The starting design is a 114-residue nanobody that sits against a helical face of its target, a stress responsive alpha/beta barrel protein from Actinomycetes. All structures here, and all gains, losses and ties, are computed rather than measured.

Target: MVTHTLVFAFPADMTDEDRAEFFREGSALVLGTGFAETYRHWPHVPLTDAVGQVLAPVFTPSAMAQVECRDFAAMRRLFAHPSLAAFVGRWQSRFPYQAVSVNTGPAQPE

Starting design: QVQLVESGGGLVQVGGSLRLSCVVSGSFDEIYLMGWYRQAPGKRREMVADILSRGQTYYAGSVKGRFTISRDNAKKTSYLQMNNVKPEDTGVYYCRLLSVDDYWGQGTQVTVSS

Backbone model:
Amino acid sequence: MVTHTLVFAFPADMTDEDRAEFFREGSALVLGTGFAETYRHWPHVPLTDAVGQVLAPVFTPSAMAQVECRDFAAMRRLFAHPSLAAFVGRWQSRFPYQAVSVNTGPAQPE
Amino acid sequence: QVQLVESGGGLVQVGGSLRLSCVVSGSFDEIYLMGWYRQAPGKRREMVADILSRGQTYYAGSVKGRFTISRDNAKKTSYLQMNNVKPEDTGVYYCRLLSVDDYWGQGTQVTVSS
Repeated sequence: MVTHTLVFAFPADMTDEDRAEFFREGSALVLGTGFAETYRHWPHVPLTDAVGQVLAPVFTPSAMAQVECRDFAAMRRLFAHPSLAAFVGRWQSRFPYQAVSVNTGPAQPE
Repeated sequence: QVQLVESGGGLVQVGGSLRLSCVVSGSFDEIYLMGWYRQAPGKRREMVADILSRGQTYYAGSVKGRFTISRDNAKKTSYLQMNNVKPEDTGVYYCRLLSVDDYWGQGTQVTVSS
């Protein structure tokens, strides 16, 4: 299993209902391609109540998602699927969100 | 050429029931999601119910327990069963098909009268 992890920064005018819609459509698409085994997402839970606990933020996170694929070949086919580009285009037009991502294989002990 | 045609809208009394249908025609790729949305005057179009290709369903909190989405793959049709309707259910109801492209019907009016 290999994992694609996304951390999102949603704009302030993207409501909880809009975010739920985003993840519902994203889940339907990602799982519907047949190239992903799982799709999970979580809202960010802020644990800091003071600026001093946020050392040097690059962006303010809103949520995380994780997609598991059987292997990196399946992951490449997923992200080359035209439905992903269409999904991103529609949602970026409505809400210009930011995201960072990382692709990982099995965990490295060292 | 994908076309979505809604039917079954109209006038219904508070507490009553109504069943909306959406027939899909034309050539399209994979269906990821079929859904029903609604729009009251001066408001945003909002999700009412979705059914995913794997059978999972989602409902707006305001309709959960009262409305049921279903689909008939042989007829290329989705249904919205509306029970115990309330005045806030009044609006234009749109069918949606999310494939590679995002398709919408023309809408059918539902009016809940007291």

Numbering is sequential along each chain, with no antibody scheme. The binder's CDR1 covers a largely nonpolar patch at target A28, L29 and G32. CDR2 meets target R24, A28 and L31, while CDR3 forms salt bridges with target E25 and R90. Every mutation is in the binder, and each candidate is made from the best design so far, the baseline, and compared with it.

Problem: R54 in CDR2 rests against target L31 and hydrogen bonds to its backbone. What does R54Y do?

Solution: The candidate ranks about level with the baseline, which stays. Y54 still touches L31 but makes no hydrogen bond, suggesting that the bond adds little or that the ring makes up for it.

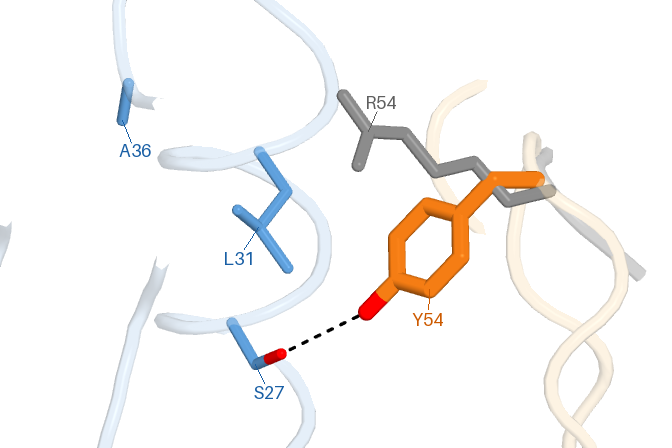
R54Y near target S27, L31 and A36, with the old side chain gray, the new one orange and target residues blue. Throughout, dashed lines are the polar contacts of just the one model drawn; the discussion ignores those that don't recur across predictions.

Problem: In CDR1, E30 grazes target G32, while Y32 covers target A28, L29, G32 and S83 and hydrogen bonds to S83. L52 in CDR2 touches target A28. How do E30S, Y32L and L52E fare together?

Solution: They score below the baseline and are dropped. No reliable pose emerges, so contacts cannot show which mutation is responsible.

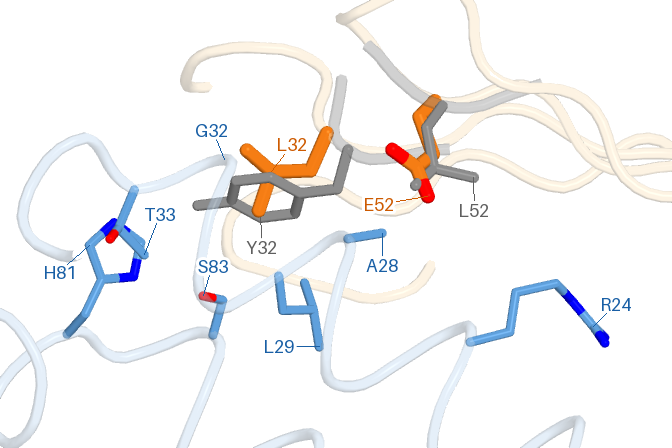
Y32L and L52E with target R24, A28, L29, G32 and S83.

Problem: V100 in CDR3 only brushes target S83 and A86. What comes of V100Y?

Solution: Predicted binding is weaker, and V100 stays. The binder's placement is uncertain, but this edge of the site may have little room for a ring.

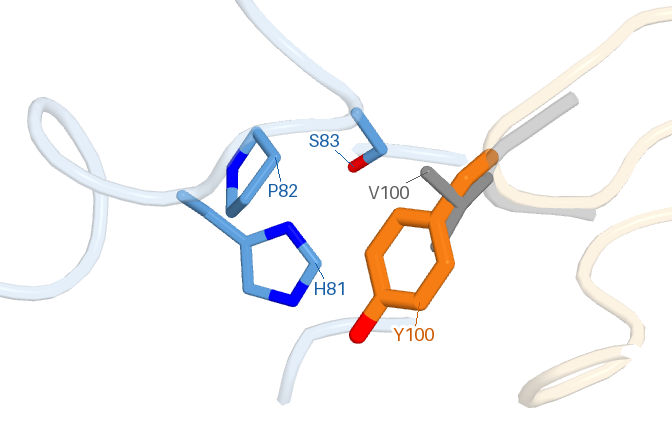
V100Y beside target H81, P82 and S83.

Problem: R54 contacts target L31, and in CDR3, R96 and D102 form salt bridges with target E25 and R90 respectively. What follows from R54S, R96V and D102L?

Solution: The candidate ranks lower and is set aside. It has no dependable pose. Valine and leucine cannot form salt bridges, a plausible cost, though the three effects cannot be separated.

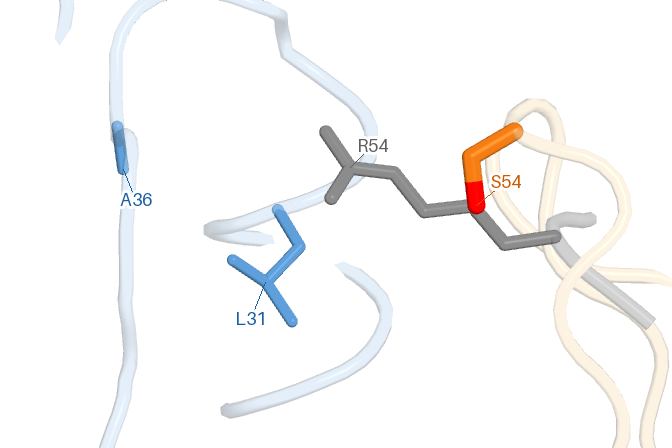
R54S near target L31 and A36.

Problem: Y32 spans the target's nonpolar patch and S83, and V100 skims target S83 and A86. How does Y32H with V100Y compare?

Solution: Predicted affinity is lower, so neither is kept, and the new contacts are unclear. Since V100Y is unfavorable alone, this says little about histidine.

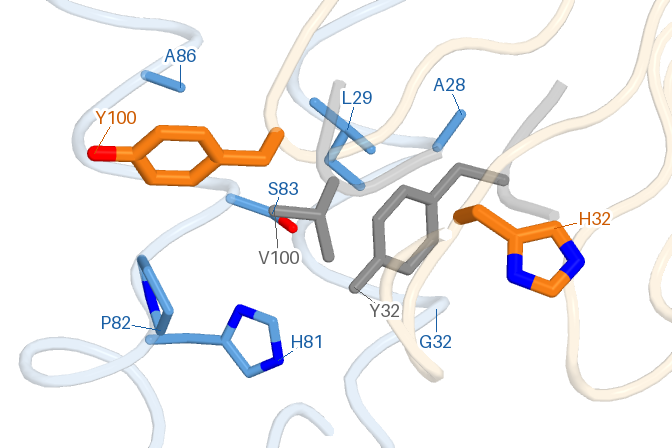
Y32H and V100Y with target A28, L29, G32, S83 and A86.

Problem: Y32 lays its ring over target A28, L29 and G32 and hydrogen bonds to target S83. What does Y32L do alone?

Solution: It scores below the baseline, which keeps tyrosine. The pose is unresolved, but leucine may fit the patch too poorly to make up for the lost ring and hydroxyl. Being nonpolar is apparently not enough here.

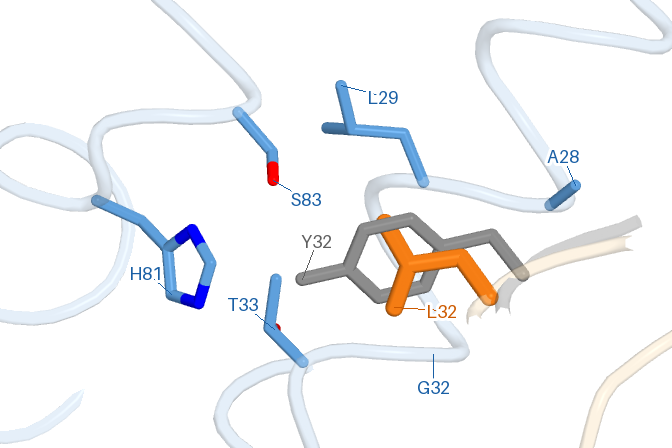
Y32L among target A28, L29, G32 and S83.

Problem: Y58 in CDR2 lies against target R24. What happens with Y58R?

Solution: Predicted binding is stronger, and this becomes the baseline. The local contact does not explain it, since R58 puts a positive charge near the positive R24. Elsewhere, binder R96 gains a salt bridge with target E21 and closer contact with E25, and the backbone of binder V100 hydrogen bonds to target R90. The benefit may come from a shift in how the whole binder sits.

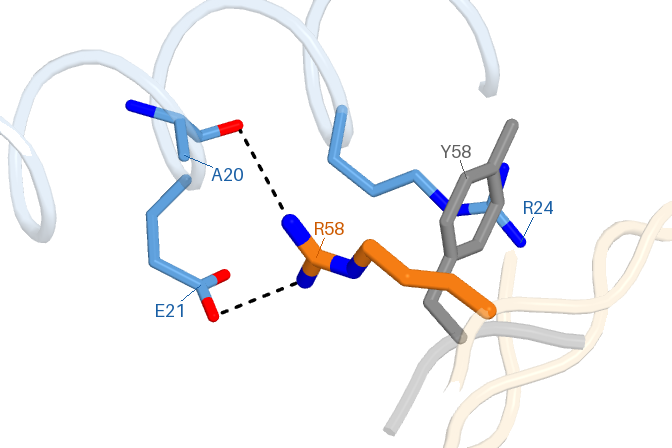
Y58R beside target A20, E21 and R24.

Problem: Y32 covers the target's nonpolar patch, and L98 in CDR3 leans on target E25. What do Y32R and L98R bring?

Solution: The candidate ranks far lower and is discarded. No clear pose is found. Although arginine could in principle pair with E25, long charged side chains probably suit neither the patch nor the space around position 98.

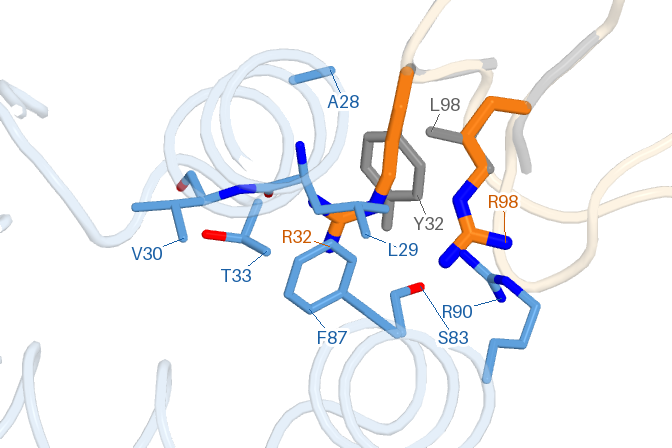
Y32R and L98R laid onto the earlier design's pose, with target A28, L29, S83, F87 and R90.

Problem: L52 touches target A28, while T57, also in CDR2, has no steady partner. What is the effect of L52R and T57Q?

Solution: Predicted affinity is far lower, and the baseline stands. The binder cannot be placed with confidence. One possibility is that R52 brings an unwelcome positive charge toward target R24.

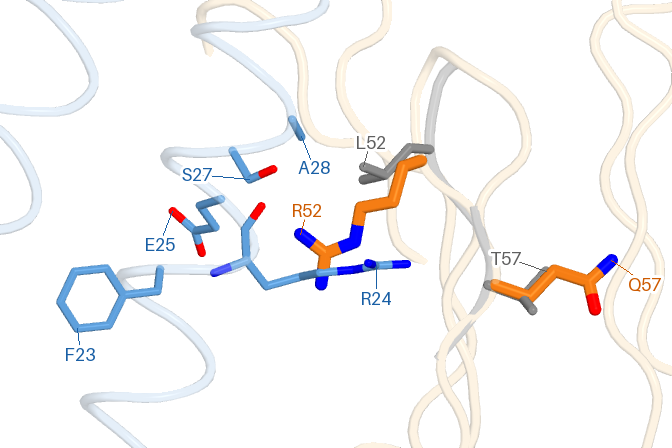
L52R and T57Q laid onto the earlier design's pose, with target R24, E25, S27 and A28.

Problem: Y32 reaches target A28, L29, G32 and S83, and L52 meets A28. How do Y32V and L52I fare?

Solution: The pair scores above the baseline and is carried forward. V32 holds A28 and L29, while I52 reaches target L31 as well as A28. Framework R44 gains a hydrogen bond to target T15 and salt bridges with E17 and D18. Binder D50 loses its salt bridge with target R24, but the charge of R58 no longer crowds that arginine. Valine branches nearer the backbone than leucine and may suit the patch better, though neither mutation is tested alone.

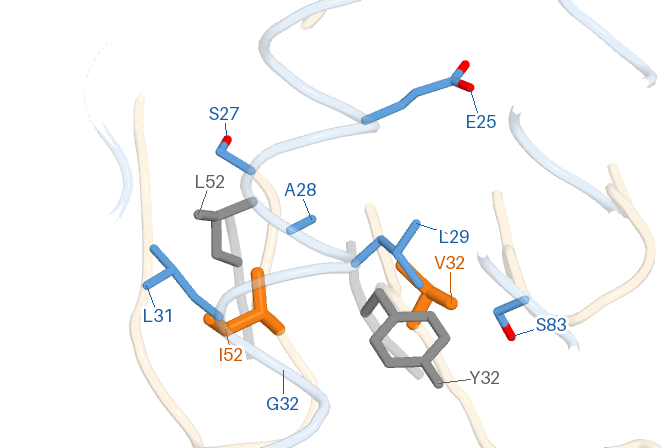
Y32V and L52I with target A28, L29, L31 and G32.

Problem: D50 in CDR2 now just grazes target R24. R58 lies along R24, hydrogen bonding to its backbone and to target S27, and S99 in CDR3 brushes target S83 and R90. What do D50I, R58W and S99G do?

Solution: The candidate ranks lower and is not kept. W58 settles on target A28 and L31, while I50 and G99 make only light contact. Despite some new contacts elsewhere, binder V32 loses A28 and framework Y37 loses target E21. The bulky tryptophan may displace its neighbors while giving up arginine's hydrogen bonds.

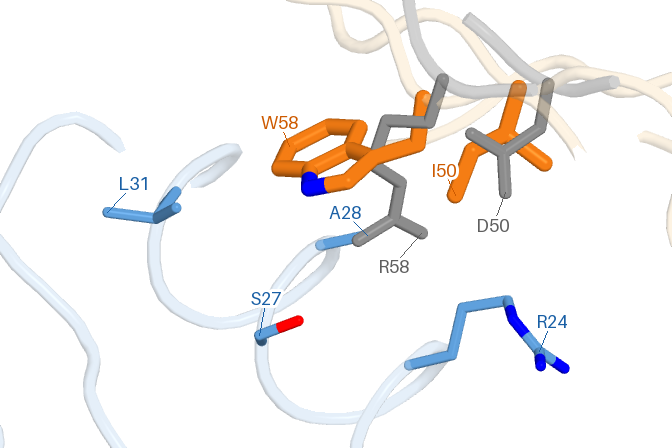
R58W and D50I with target R24, S27, A28 and L31.

Problem: I52 sits against target A28 and L31, and L98 against target E25. What comes of I52Y with L98H?

Solution: Predicted binding is far weaker, so both are dropped. No trustworthy pose is available, but either ring could be too bulky or rigid for its place against the helix.

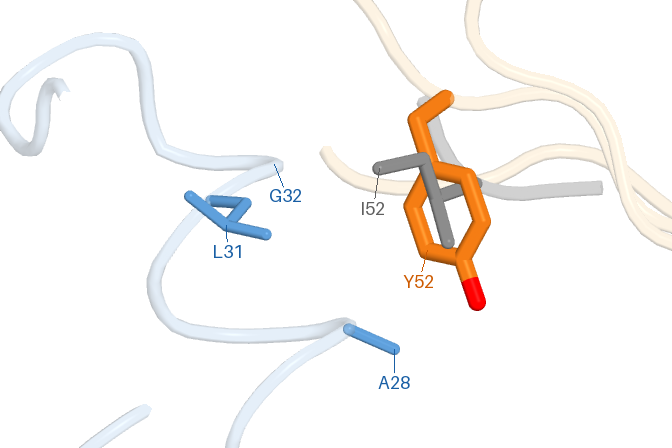
I52Y near target A28, L31 and G32.

Problem: V32 touches target A28 and L29, R58 hydrogen bonds to target R24 and S27, and L98 meets target E25. How do V32T, R58K and L98F compare?

Solution: They score far below the baseline, which is unchanged, and their contacts are uncertain. Threonine brings a hydroxyl to a nonpolar patch, lysine offers fewer hydrogen bonds than arginine, and phenylalanine adds bulk. Any of these could contribute.

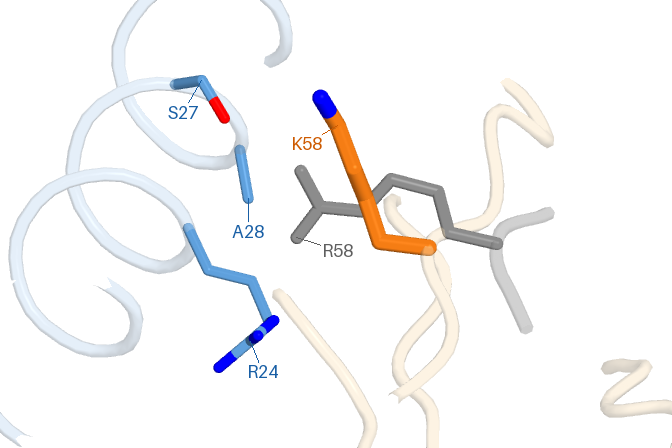
R58K beside target R24, S27 and A28.

Problem: E30 now hydrogen bonds to target H81, V32 contacts target A28 and L29, and I52 contacts target A28 and L31. What follows from E30S, V32I and I52D?

Solution: Predicted affinity is higher, and all three enter the baseline. S30 has no steady contact, and I32 keeps A28 and L29. D52 touches A28 and forms a salt bridge with target R24, as binder D50 does once more. Binder L33 gains contact with target E25 and R54 with L31, while framework R44 and M47 lose contacts. Two carboxylates around R24 are a likely reason, though D52 is not isolated. The similar L52E came with the unfavorable Y32L, so that result does not rule out an acid here.

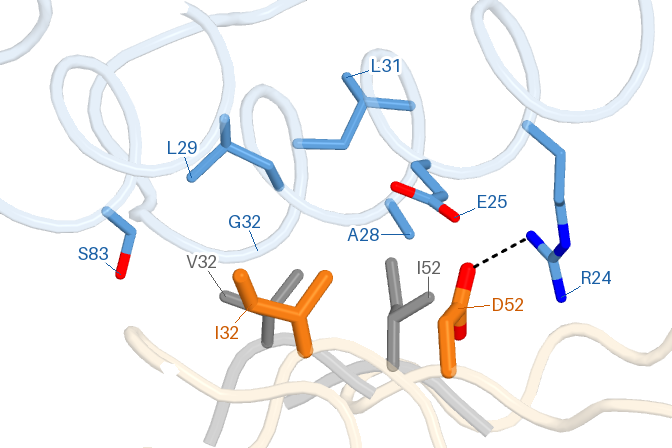
V32I and I52D with target R24, E25, A28, L29 and L31.

Problem: L98 rests on target E25. What does L98F do by itself?

Solution: The candidate ranks far lower, and leucine stays. F98 keeps E25 and also reaches target F87 and R90, so the contacts alone do not explain the drop. The ring may wedge between the helices and disturb the binder's fit, which could also account for the earlier candidate carrying L98F.

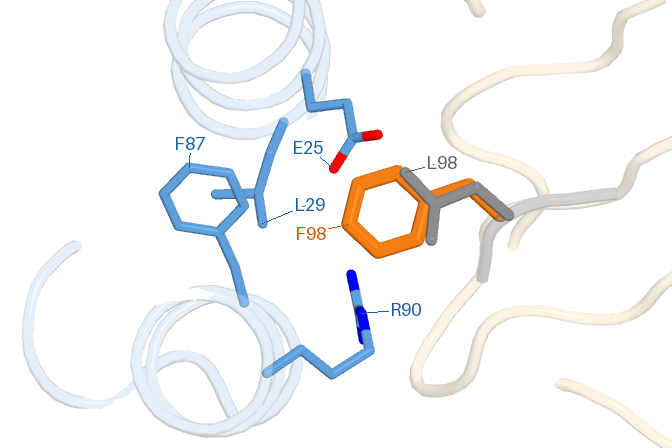
L98F among target E25, L29, F87 and R90.

Problem: Q56 in CDR2 hydrogen bonds through its backbone to target R24. R58 now lies along R24 and forms a salt bridge with target E21, while D102 only skims target R90. What is the effect of Q56Y, R58K and D102T?

Solution: Predicted binding is weaker, and the baseline holds. Y56 preserves the backbone bond, and T102 still skims R90. K58 touches R24 but loses the bridge to E21, and binder R54 comes near the like charge of R24. Poorer charge pairing may be the cost.

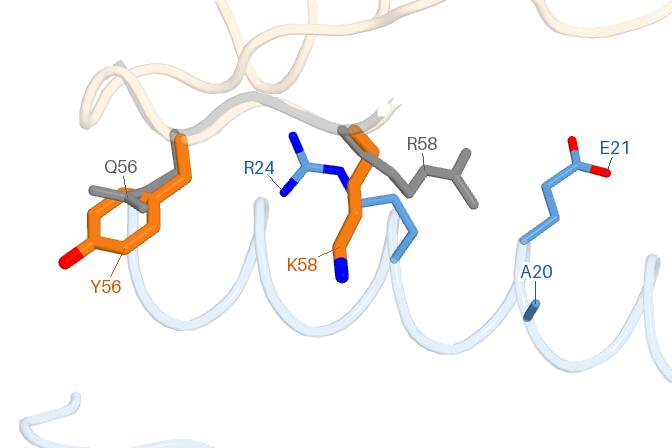
R58K and Q56Y with target A20, E21 and R24.

Problem: D52 pairs with target R24, the backbone of Q56 bonds to that same arginine, and R58 pairs with target E21. What happens with D52T, Q56Y and R58Y?

Solution: This candidate scores far below the baseline and is rejected. T52 retains only target A28, Y56 has no steady contact, and Y58 touches R24 without pairing with E21. Binder L33 also loses target E25 and A28. Dismantling the polar network around R24 probably explains much of the loss.

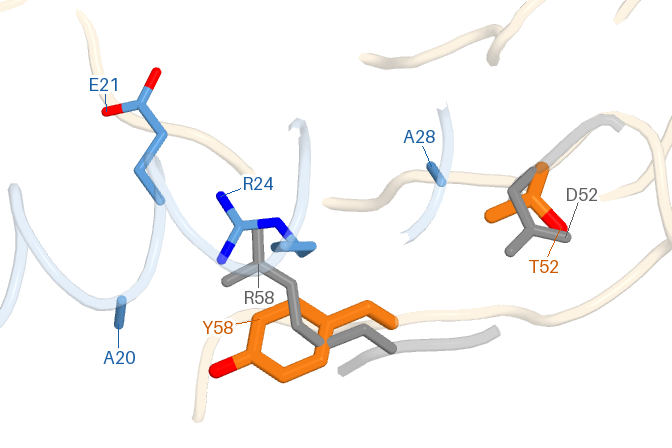
R58Y and D52T with target A20, E21, R24 and A28.

Problem: T57 lightly touches target R24, while R58 and R96 form salt bridges with target E21 and E25 respectively. How do T57D, R58H and R96Y fare?

Solution: Predicted affinity is far lower, and none is kept. The pose is uncertain, but replacing both arginines likely leaves the two glutamates without their charged partners.

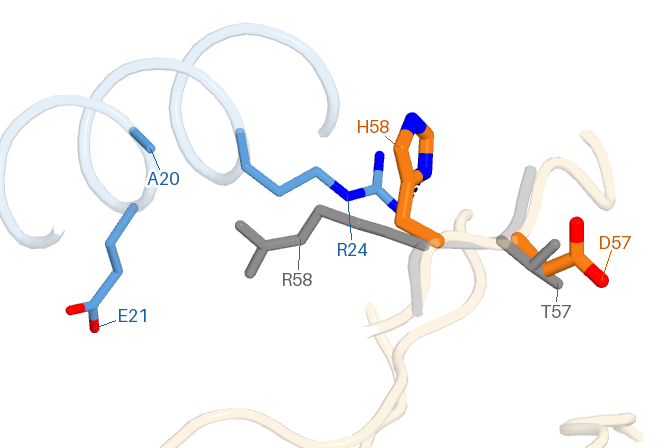
R58H and T57D near target A20, E21 and R24.

The best design overall carries E30S, Y32I, L52D and Y58R. It ranks far higher than the start, and its interface is predicted with moderate confidence.

Final design: QVQLVESGGGLVQVGGSLRLSCVVSGSFDSIILMGWYRQAPGKRREMVADIDSRGQTRYAGSVKGRFTISRDNAKKTSYLQMNNVKPEDTGVYYCRLLSVDDYWGQGTQVTVSS

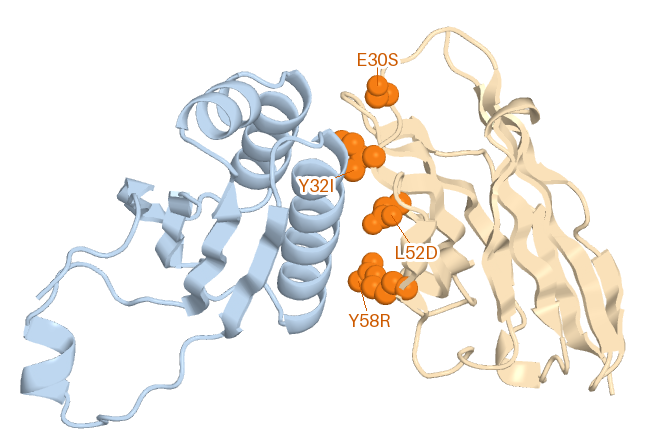
The whole final complex, with the target pale blue, the binder pale orange and side chains that differ from the start as orange spheres.

The predictions favor a binder that matches the charged stretch of target E21, R24 and E25. Binder D50 and D52 supply short acidic side chains for R24, supported by the backbone of Q56. Arginines at 58 and 96 pair with E21 and E25, and framework Y37 hydrogen bonds to E21. Of the retained mutations, only Y58R shows its benefit alone, and every candidate that replaces R58 ranks lower, though always alongside other changes.

Beside those charges, the predictions favor nonpolar side chains of modest size. Isoleucine or valine at binder position 32 covers target A28 and L29, L33 lies along the same helix, and L98 rests on E25. At the edges, binder R54 touches target L31 and can give way to tyrosine, while V100 offers its backbone to target R90.

The changes to avoid on direct evidence are leucine at 32, phenylalanine at 98 and tyrosine at 100. Combined mutations also argue, less directly, against polar residues at 32, arginine or tyrosine at 52, arginine or histidine at 98, and the loss of R96. On this surface, matched charge and a close fit appear to do more for predicted binding than added bulk.